A surface rich in arginine poses a particular problem for a binder: each side chain ends in a positive charge that is costly to shield from water, yet has a long stem that can pack against a partner. The site studied here on ribosome recycling factor is such a surface, and the binder is a 71-residue miniprotein.

Target sequence: MLSVPLNSFVHRVNDKQQVLNLVAEHGCQLKRIRRSRHWMLSGDEDQLRLLSDQLDSVSQQWIIKAINLALPKLTISLQQVLTEQPNLTVTQLVSLTDCSMEEARRAIDEHEGF

Starting binder: SMRRFKRRMFRIFKEILKYVSYETAYDIAVIIIMRELGVSKKEAEDILEEVIDENEYELDLYVEALEAAAQ

Predicted starting complex, target first:
């Protein structure tokens, strides 16, 4: 479950209800925070990625950016990559996934059971 | 009527916001509602949340302008 603050949501979109409908259709939640004027978008990582794909108007681009900032930096599971290509070296994994050397080393260690 | 009361409370809330933080203005407005209607804190909060929801566009722009002016 990830939480994405959407400050000033109400006046930054052209069609508030359209966004609310899309959010609900993807199993996410968008609600105003009690005792606040700010809104919070909540959902699982995969739900938020699918929602982001459905946001496409100019007025919705800032929401896409907010979601992307909240999503994990790695868009590809290093363990899934290593499952598909178990013989990758640290440098090869970095090159393929654009992760850090430390992340790659840790993932290879974890995949090998150390 | 309740509609007129909520309109008045929104005007009062905006006035309070000129001088204090949003959270402080919220707490003050809750107290005013409690005293004016003789209701509990919870009931007053629910009424104020209705006022906020019914005026959300204007309120959001108003607070943004106040915050920009205050730095």
């Amino acid at each position: 479950m990830l939480s994405v603050p959407l400050n000033s949501f109400v006046h930054r979109v052209n069609d508030k209800q359209q966004v609310l409908n899309l959010v609900a259709e993807h199993g996410c939640q968008l609600k105003r925070i009690r005792r606040s004027r700010h809104w919070m978008l909540s959902g699982d990582e995969d739900q938020l990625r699918l929602l982001s794909d459905q946001l496409d108007s100019v007025s919705q681009q800032w929401i896409i950016k907010a979601i992307n900032l909240a999503l994990p930096k790695l868009t590809i599971s290093l363990q899934q990559v290593l499952t598909e290509q178990p013989n990758l070296t640290v440098t090869q994994l970095v090159s393929l996934t654009d992760c850090s050397m430390e992340e790659a080393r840790r993932a290879i260690d974890e995949h090998e059971g150390f | 009527s309740m509609r007129r009361f909520k309109r008045r409370m929104f005007r009062i809330f905006k006035e309070i916001l000129k001088y204090v933080s949003y959270e402080t203005a919220y707490d003050i407005a809750v107290i005013i509602i409690m005293r004016e209607l003789g209701v509990s804190k919870k009931e007053a909060e629910d009424i104020l949340e209705e006022v906020i929801d019914e005026n959300e566009y204007e309120l959001d722009l108003y607070v943004e302008a106040l915050e920009a002016a205050a730095q």

The target presents R32 and W39 on strands, S8, R34, R35, S36 and R37 in loops, and F9, V10, H11 and K16 in helices. The binder meets it with its second and third helices, and all mutations are in the binder. Every structure and outcome here is computed, with none measured in an experiment. Each variant is built on the best design so far and compared with it.

## Variant 1: position 49

E to A at position 49 comes out far behind the starting design in the prediction. In helix 3, E49 forms a salt bridge with target R32, packs against R34 and hydrogen-bonds to the R35 backbone. Alanine keeps none of this, and the bridge from binder D46 to R34 also disappears. A new bridge from binder E56 to R32 evidently does not compensate.

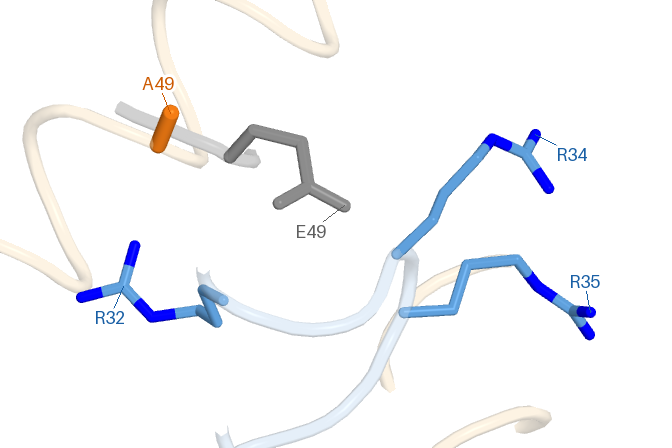
E to A at position 49 beside target R32, R34 and R35, with the old side chain gray, the new one orange and target residues blue. The close-ups each come from a single predicted structure, whose polar contacts are dashed; the text counts only contacts that most of the models share.

## Variant 2: position 52

I to E at position 52 scores far below the start. I52 packs against target R32, whereas the variant cannot be placed on the target with confidence. An acid near arginine looks attractive, but it may sacrifice useful nonpolar contact and crowd the binder's acidic E49 and D53.

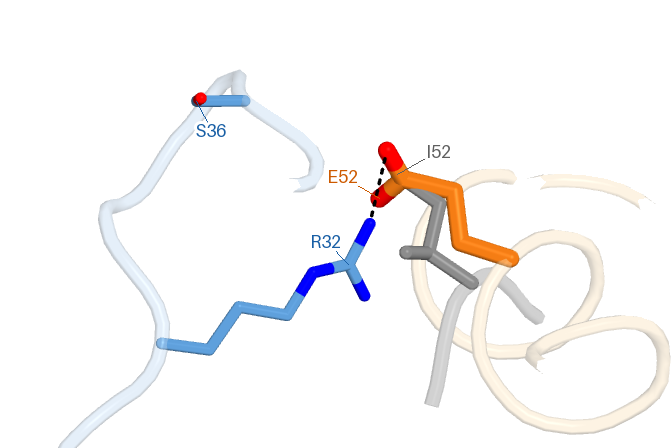
I to E at position 52, with target R32 and S36.

## Variant 3: position 64

With E to Y at position 64, the binder comes out behind in the prediction. E64 hydrogen-bonds to target S8, packs against H11 and R37, and pairs with the R37 charge. Tyrosine retains only the H11 packing, suggesting that the carboxylate's polar contacts matter.

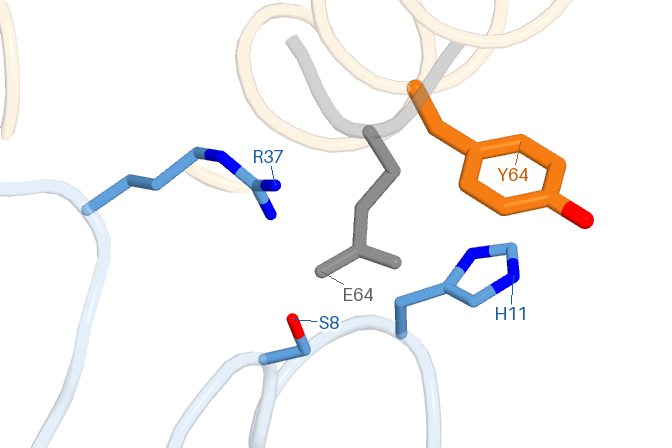
E to Y at position 64, with target S8, H11 and R37.

## Variant 4: position 56

E to K at position 56 scores well below the start. E56 rests against target V10 and forms a salt bridge with K16. The variant yields no reliable binding mode, plausibly because one lysine now faces another.

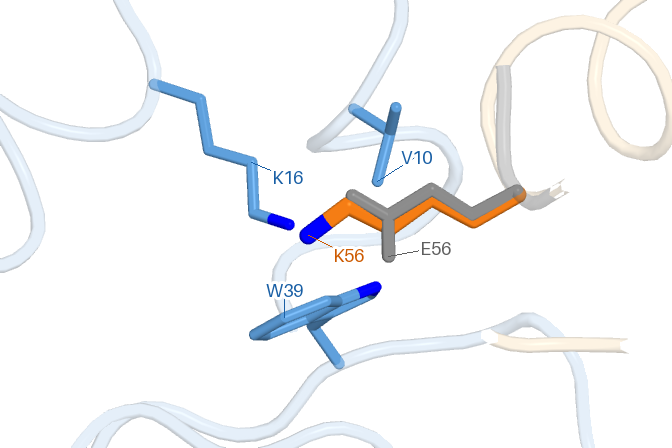
E to K at position 56, laid onto the earlier design's pose, with target V10, K16 and W39.

## Variant 5: position 61

L to V at position 61 scores about level with the start and is not kept. Both side chains pack against target H11, so the smaller hydrophobic residue appears sufficient.

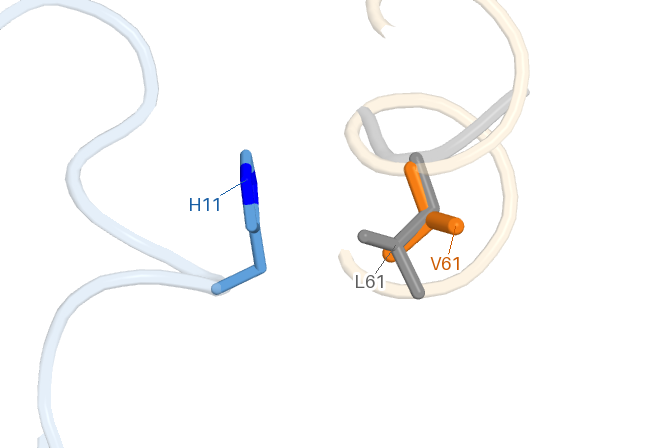
L to V at position 61, with target H11.

## Variant 6: position 60

D to E at position 60 falls behind in the prediction. D60 touches target S8, hydrogen-bonds to H11 and forms a salt bridge with R37. Glutamate keeps that bridge but leaves S8 and merely packs against H11. Binder E64 picks up the H11 hydrogen bond while losing R37. With charge unchanged, the extra methylene probably upsets the geometry.

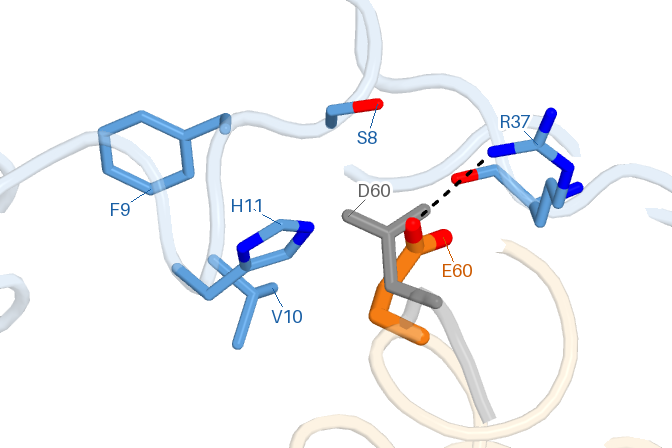
D to E at position 60, with target S8, F9, V10, H11 and R37.

## Variant 7: position 63

V to A at position 63 scores above the start and becomes the best design so far. Alanine still packs against target R37. Binder D60 gains contact with target V10 and a hydrogen bond to the H11 backbone, while E64 exchanges R37 packing for a hydrogen bond to H11. The smaller side chain may let helix 3 settle more snugly.

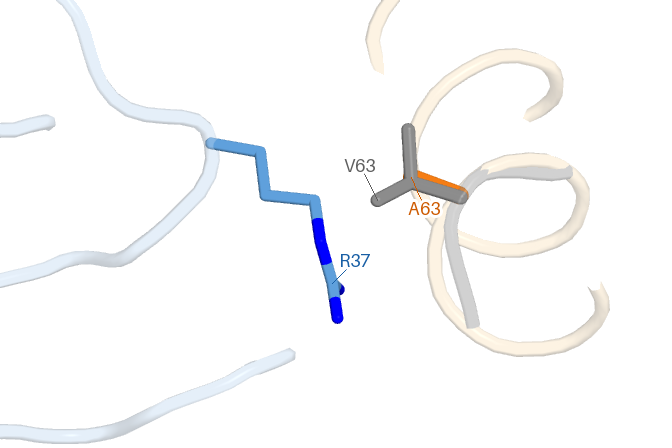
V to A at position 63, with target R37.

## Variant 8: positions 53 and 64

D to V at position 53 with E to V at position 64 comes out far behind the best design so far. The D53 salt bridge to target R32 and the E64 hydrogen bonds to S8 and H11 give way to glancing contacts. Binder D46 and E49 also lose R34. Lost polar partners are the likely cause, though the two mutations cannot be separated.

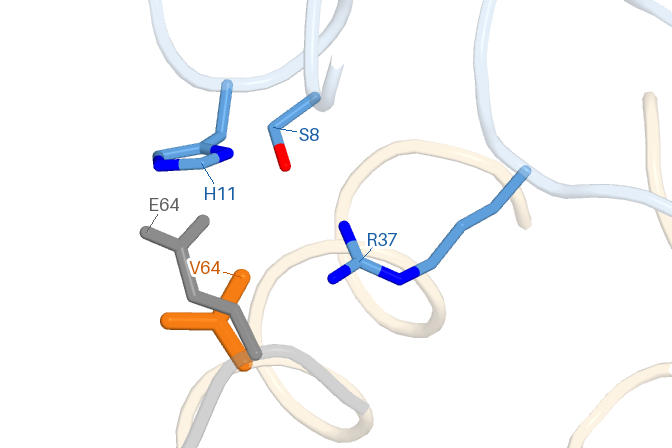
E to V at position 64, with target S8, H11 and R37.

## Variant 9: position 26

For Y to D at position 26, the prediction is far below the best design so far. Y26, in helix 2, lies against target R35, and the variant has no dependable modelled complex. An aromatic ring offers arginine a broad face that aspartate lacks, and binder D27 already supplies a countercharge.

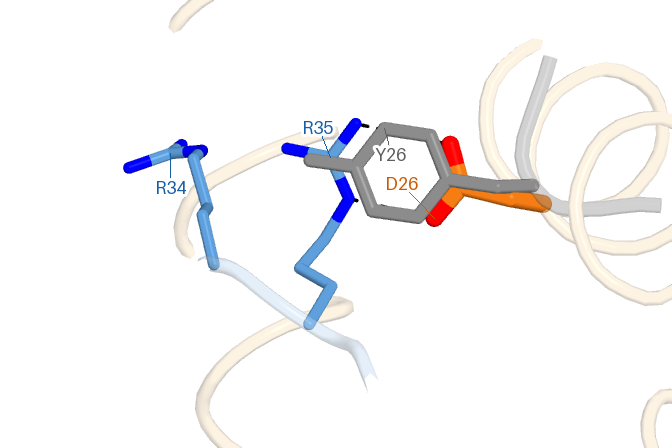
Y to D at position 26, with target R34 and R35.

## Variant 10: position 22

Y to F at position 22 comes out ahead in the prediction and is carried forward with A63. Both rings pack against target R35, S36 and R37 from helix 2. The hydroxyl appears dispensable, but the unchanged contacts do not explain the gain.

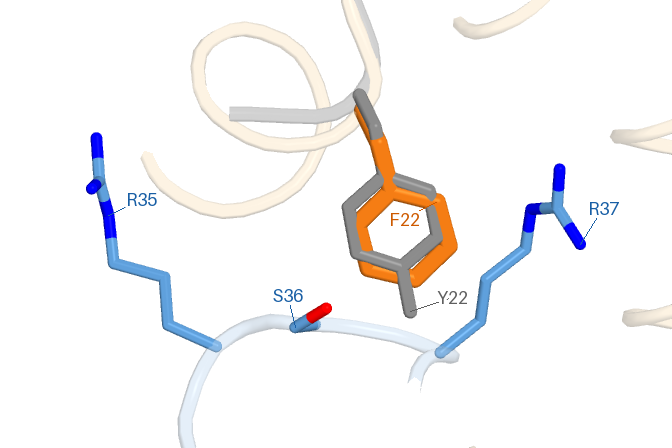
Y to F at position 22, with target R35, S36 and R37.

## Variant 11: position 49

E to D at position 49 scores below the best design so far. Aspartate preserves the salt bridge to target R32 but loses the R34 packing and the hydrogen bond to the R35 backbone. Together with the alanine result, this suggests that both charge and reach count.

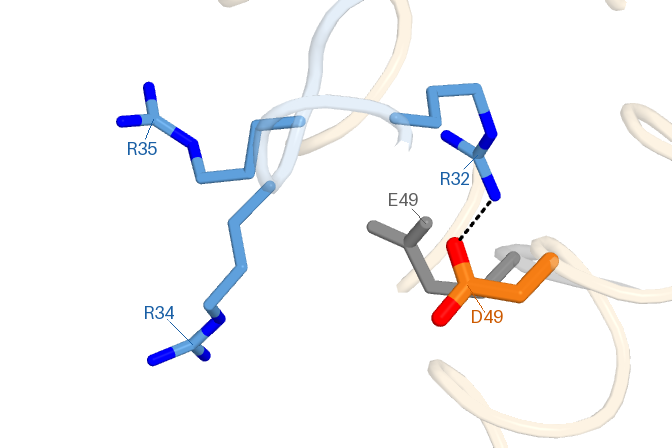
E to D at position 49, with target R32, R34 and R35.

## Variant 12: positions 53 and 60

Combining D to R at position 53 with D to M at position 60 leaves the binder far behind in the prediction. Its placement becomes uncertain. Arginine would put like charge beside target R32, and methionine cannot reproduce D60's hydrogen bonds to H11 or its bridge to R37. Either or both could be responsible.

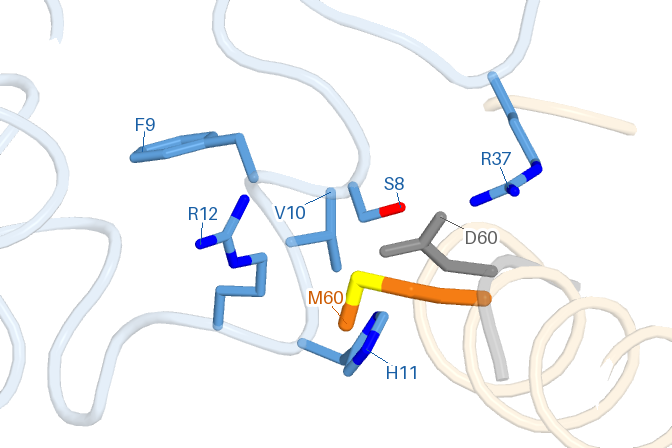
D to M at position 60, laid onto the earlier design's pose, with target S8, F9, V10, H11, R12 and R37.

## Variant 13: position 56

E to W at position 56 scores far below the best design so far. Tryptophan packs against target V10, K16 and W39 but gives up the K16 salt bridge. Binder Y57 loses H11, and D60 loses S8 and its H11 backbone bond, suggesting that the bulky ring also disturbs its neighbors.

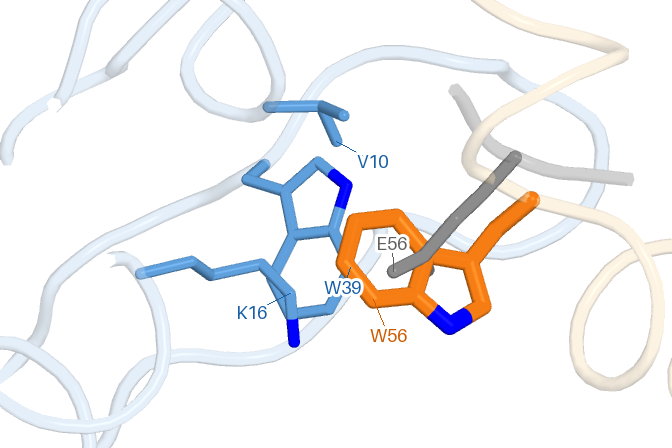
E to W at position 56, with target V10, K16 and W39.

## Variant 14: position 56

E to K at position 56, now alongside F22 and A63, again comes out far behind in the prediction. Lysine abandons target V10 and K16 and contacts only W39, while binder D60 loses its H11 backbone bond. This is consistent with repulsion from K16.

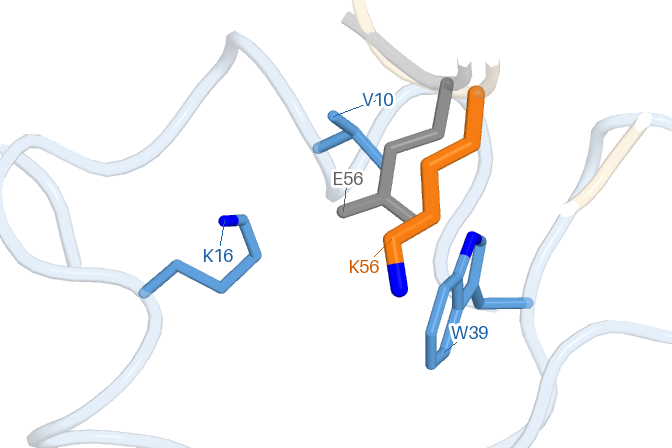
E to K at position 56, with target V10, K16 and W39.

## Variant 15: positions 46 and 56

D to E at position 46 with E to D at position 56 scores above the best design so far, and both mutations are kept. E46 maintains the salt bridge to target R34, and D56 maintains the V10 packing and K16 bridge. A close approach between binder K42 and target R34 disappears, which may relieve repulsion. Neither mutation can be credited alone.

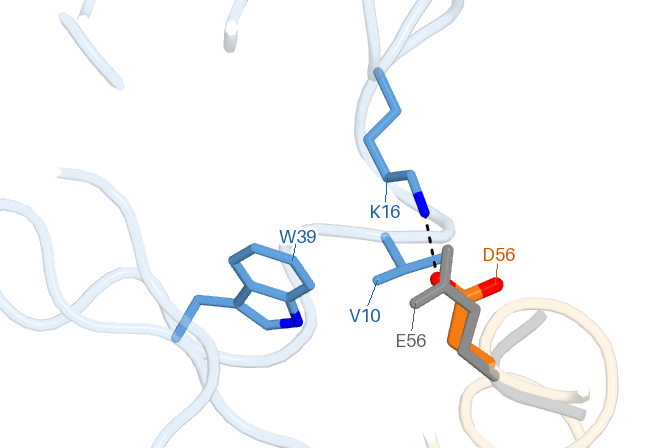
E to D at position 56, with target V10, K16 and W39.

## Variant 16: positions 60 and 63

D to F at position 60 with A to Y at position 63 lands far below the best design so far. F60 touches target S8 and H11 but loses aspartate's V10 contact, hydrogen bonds and R37 bridge. Y63 still packs against R37, while binder E64 loses its R37 bridge and Y57 leaves H11. Lost polar contacts and added bulk may both contribute.

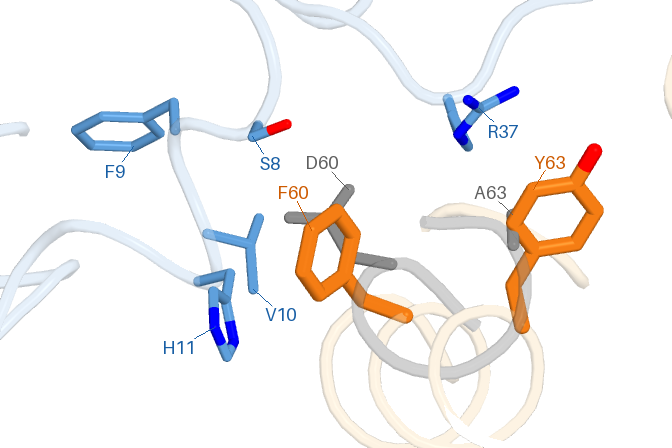
D to F at position 60 and A to Y at position 63, with target S8, F9, V10, H11 and R37.

## The resulting design

The best design overall is variant 15, which differs from the start by F22, E46, D56 and A63. It comes out far ahead of the start in the prediction, with a confidently modelled interface.

Final binder: SMRRFKRRMFRIFKEILKYVSFETAYDIAVIIIMRELGVSKKEAEEILEEVIDENDYELDLYAEALEAAAQ

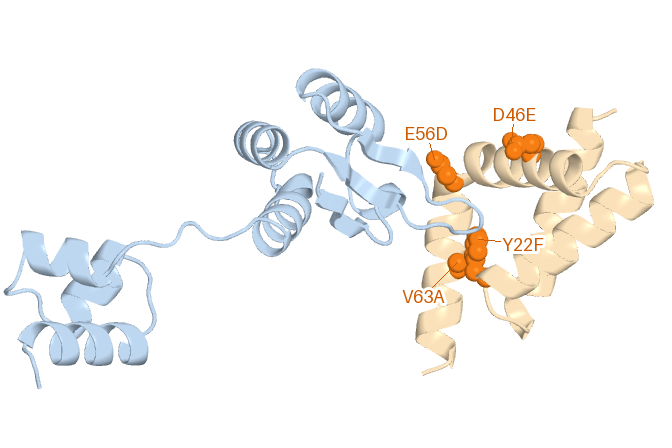
The whole final complex, with the target pale blue, the binder pale orange and side chains that differ from the start as orange spheres.

## What the predictions favor

The predictions favor an acidic face on helix 3: binder positions 49 and 53 meet target R32, 46 meets R34, 56 meets K16, and 60, 64 and 67 meet R37. Length matters too. Glutamate suits position 49, where it reaches the R35 backbone, and aspartate suits position 60, where it hydrogen-bonds to H11. E46 and D56 are supported only as a pair, while D27, which pairs with R35, and E67 are untested.

Packing completes the interface. The favored choices are aromatic rings at 22 and 26 against the loop containing R35, with phenylalanine preferred at 22, isoleucine at 52 against R32, and a small residue at 63 beside R37. Position 61 accepts leucine or valine.

The predictions argue against removing the helix 3 carboxylates, placing positive charge or a bulky ring at 56, and trading the packing residues at 26 or 52 for acids, even though both lie beside arginine.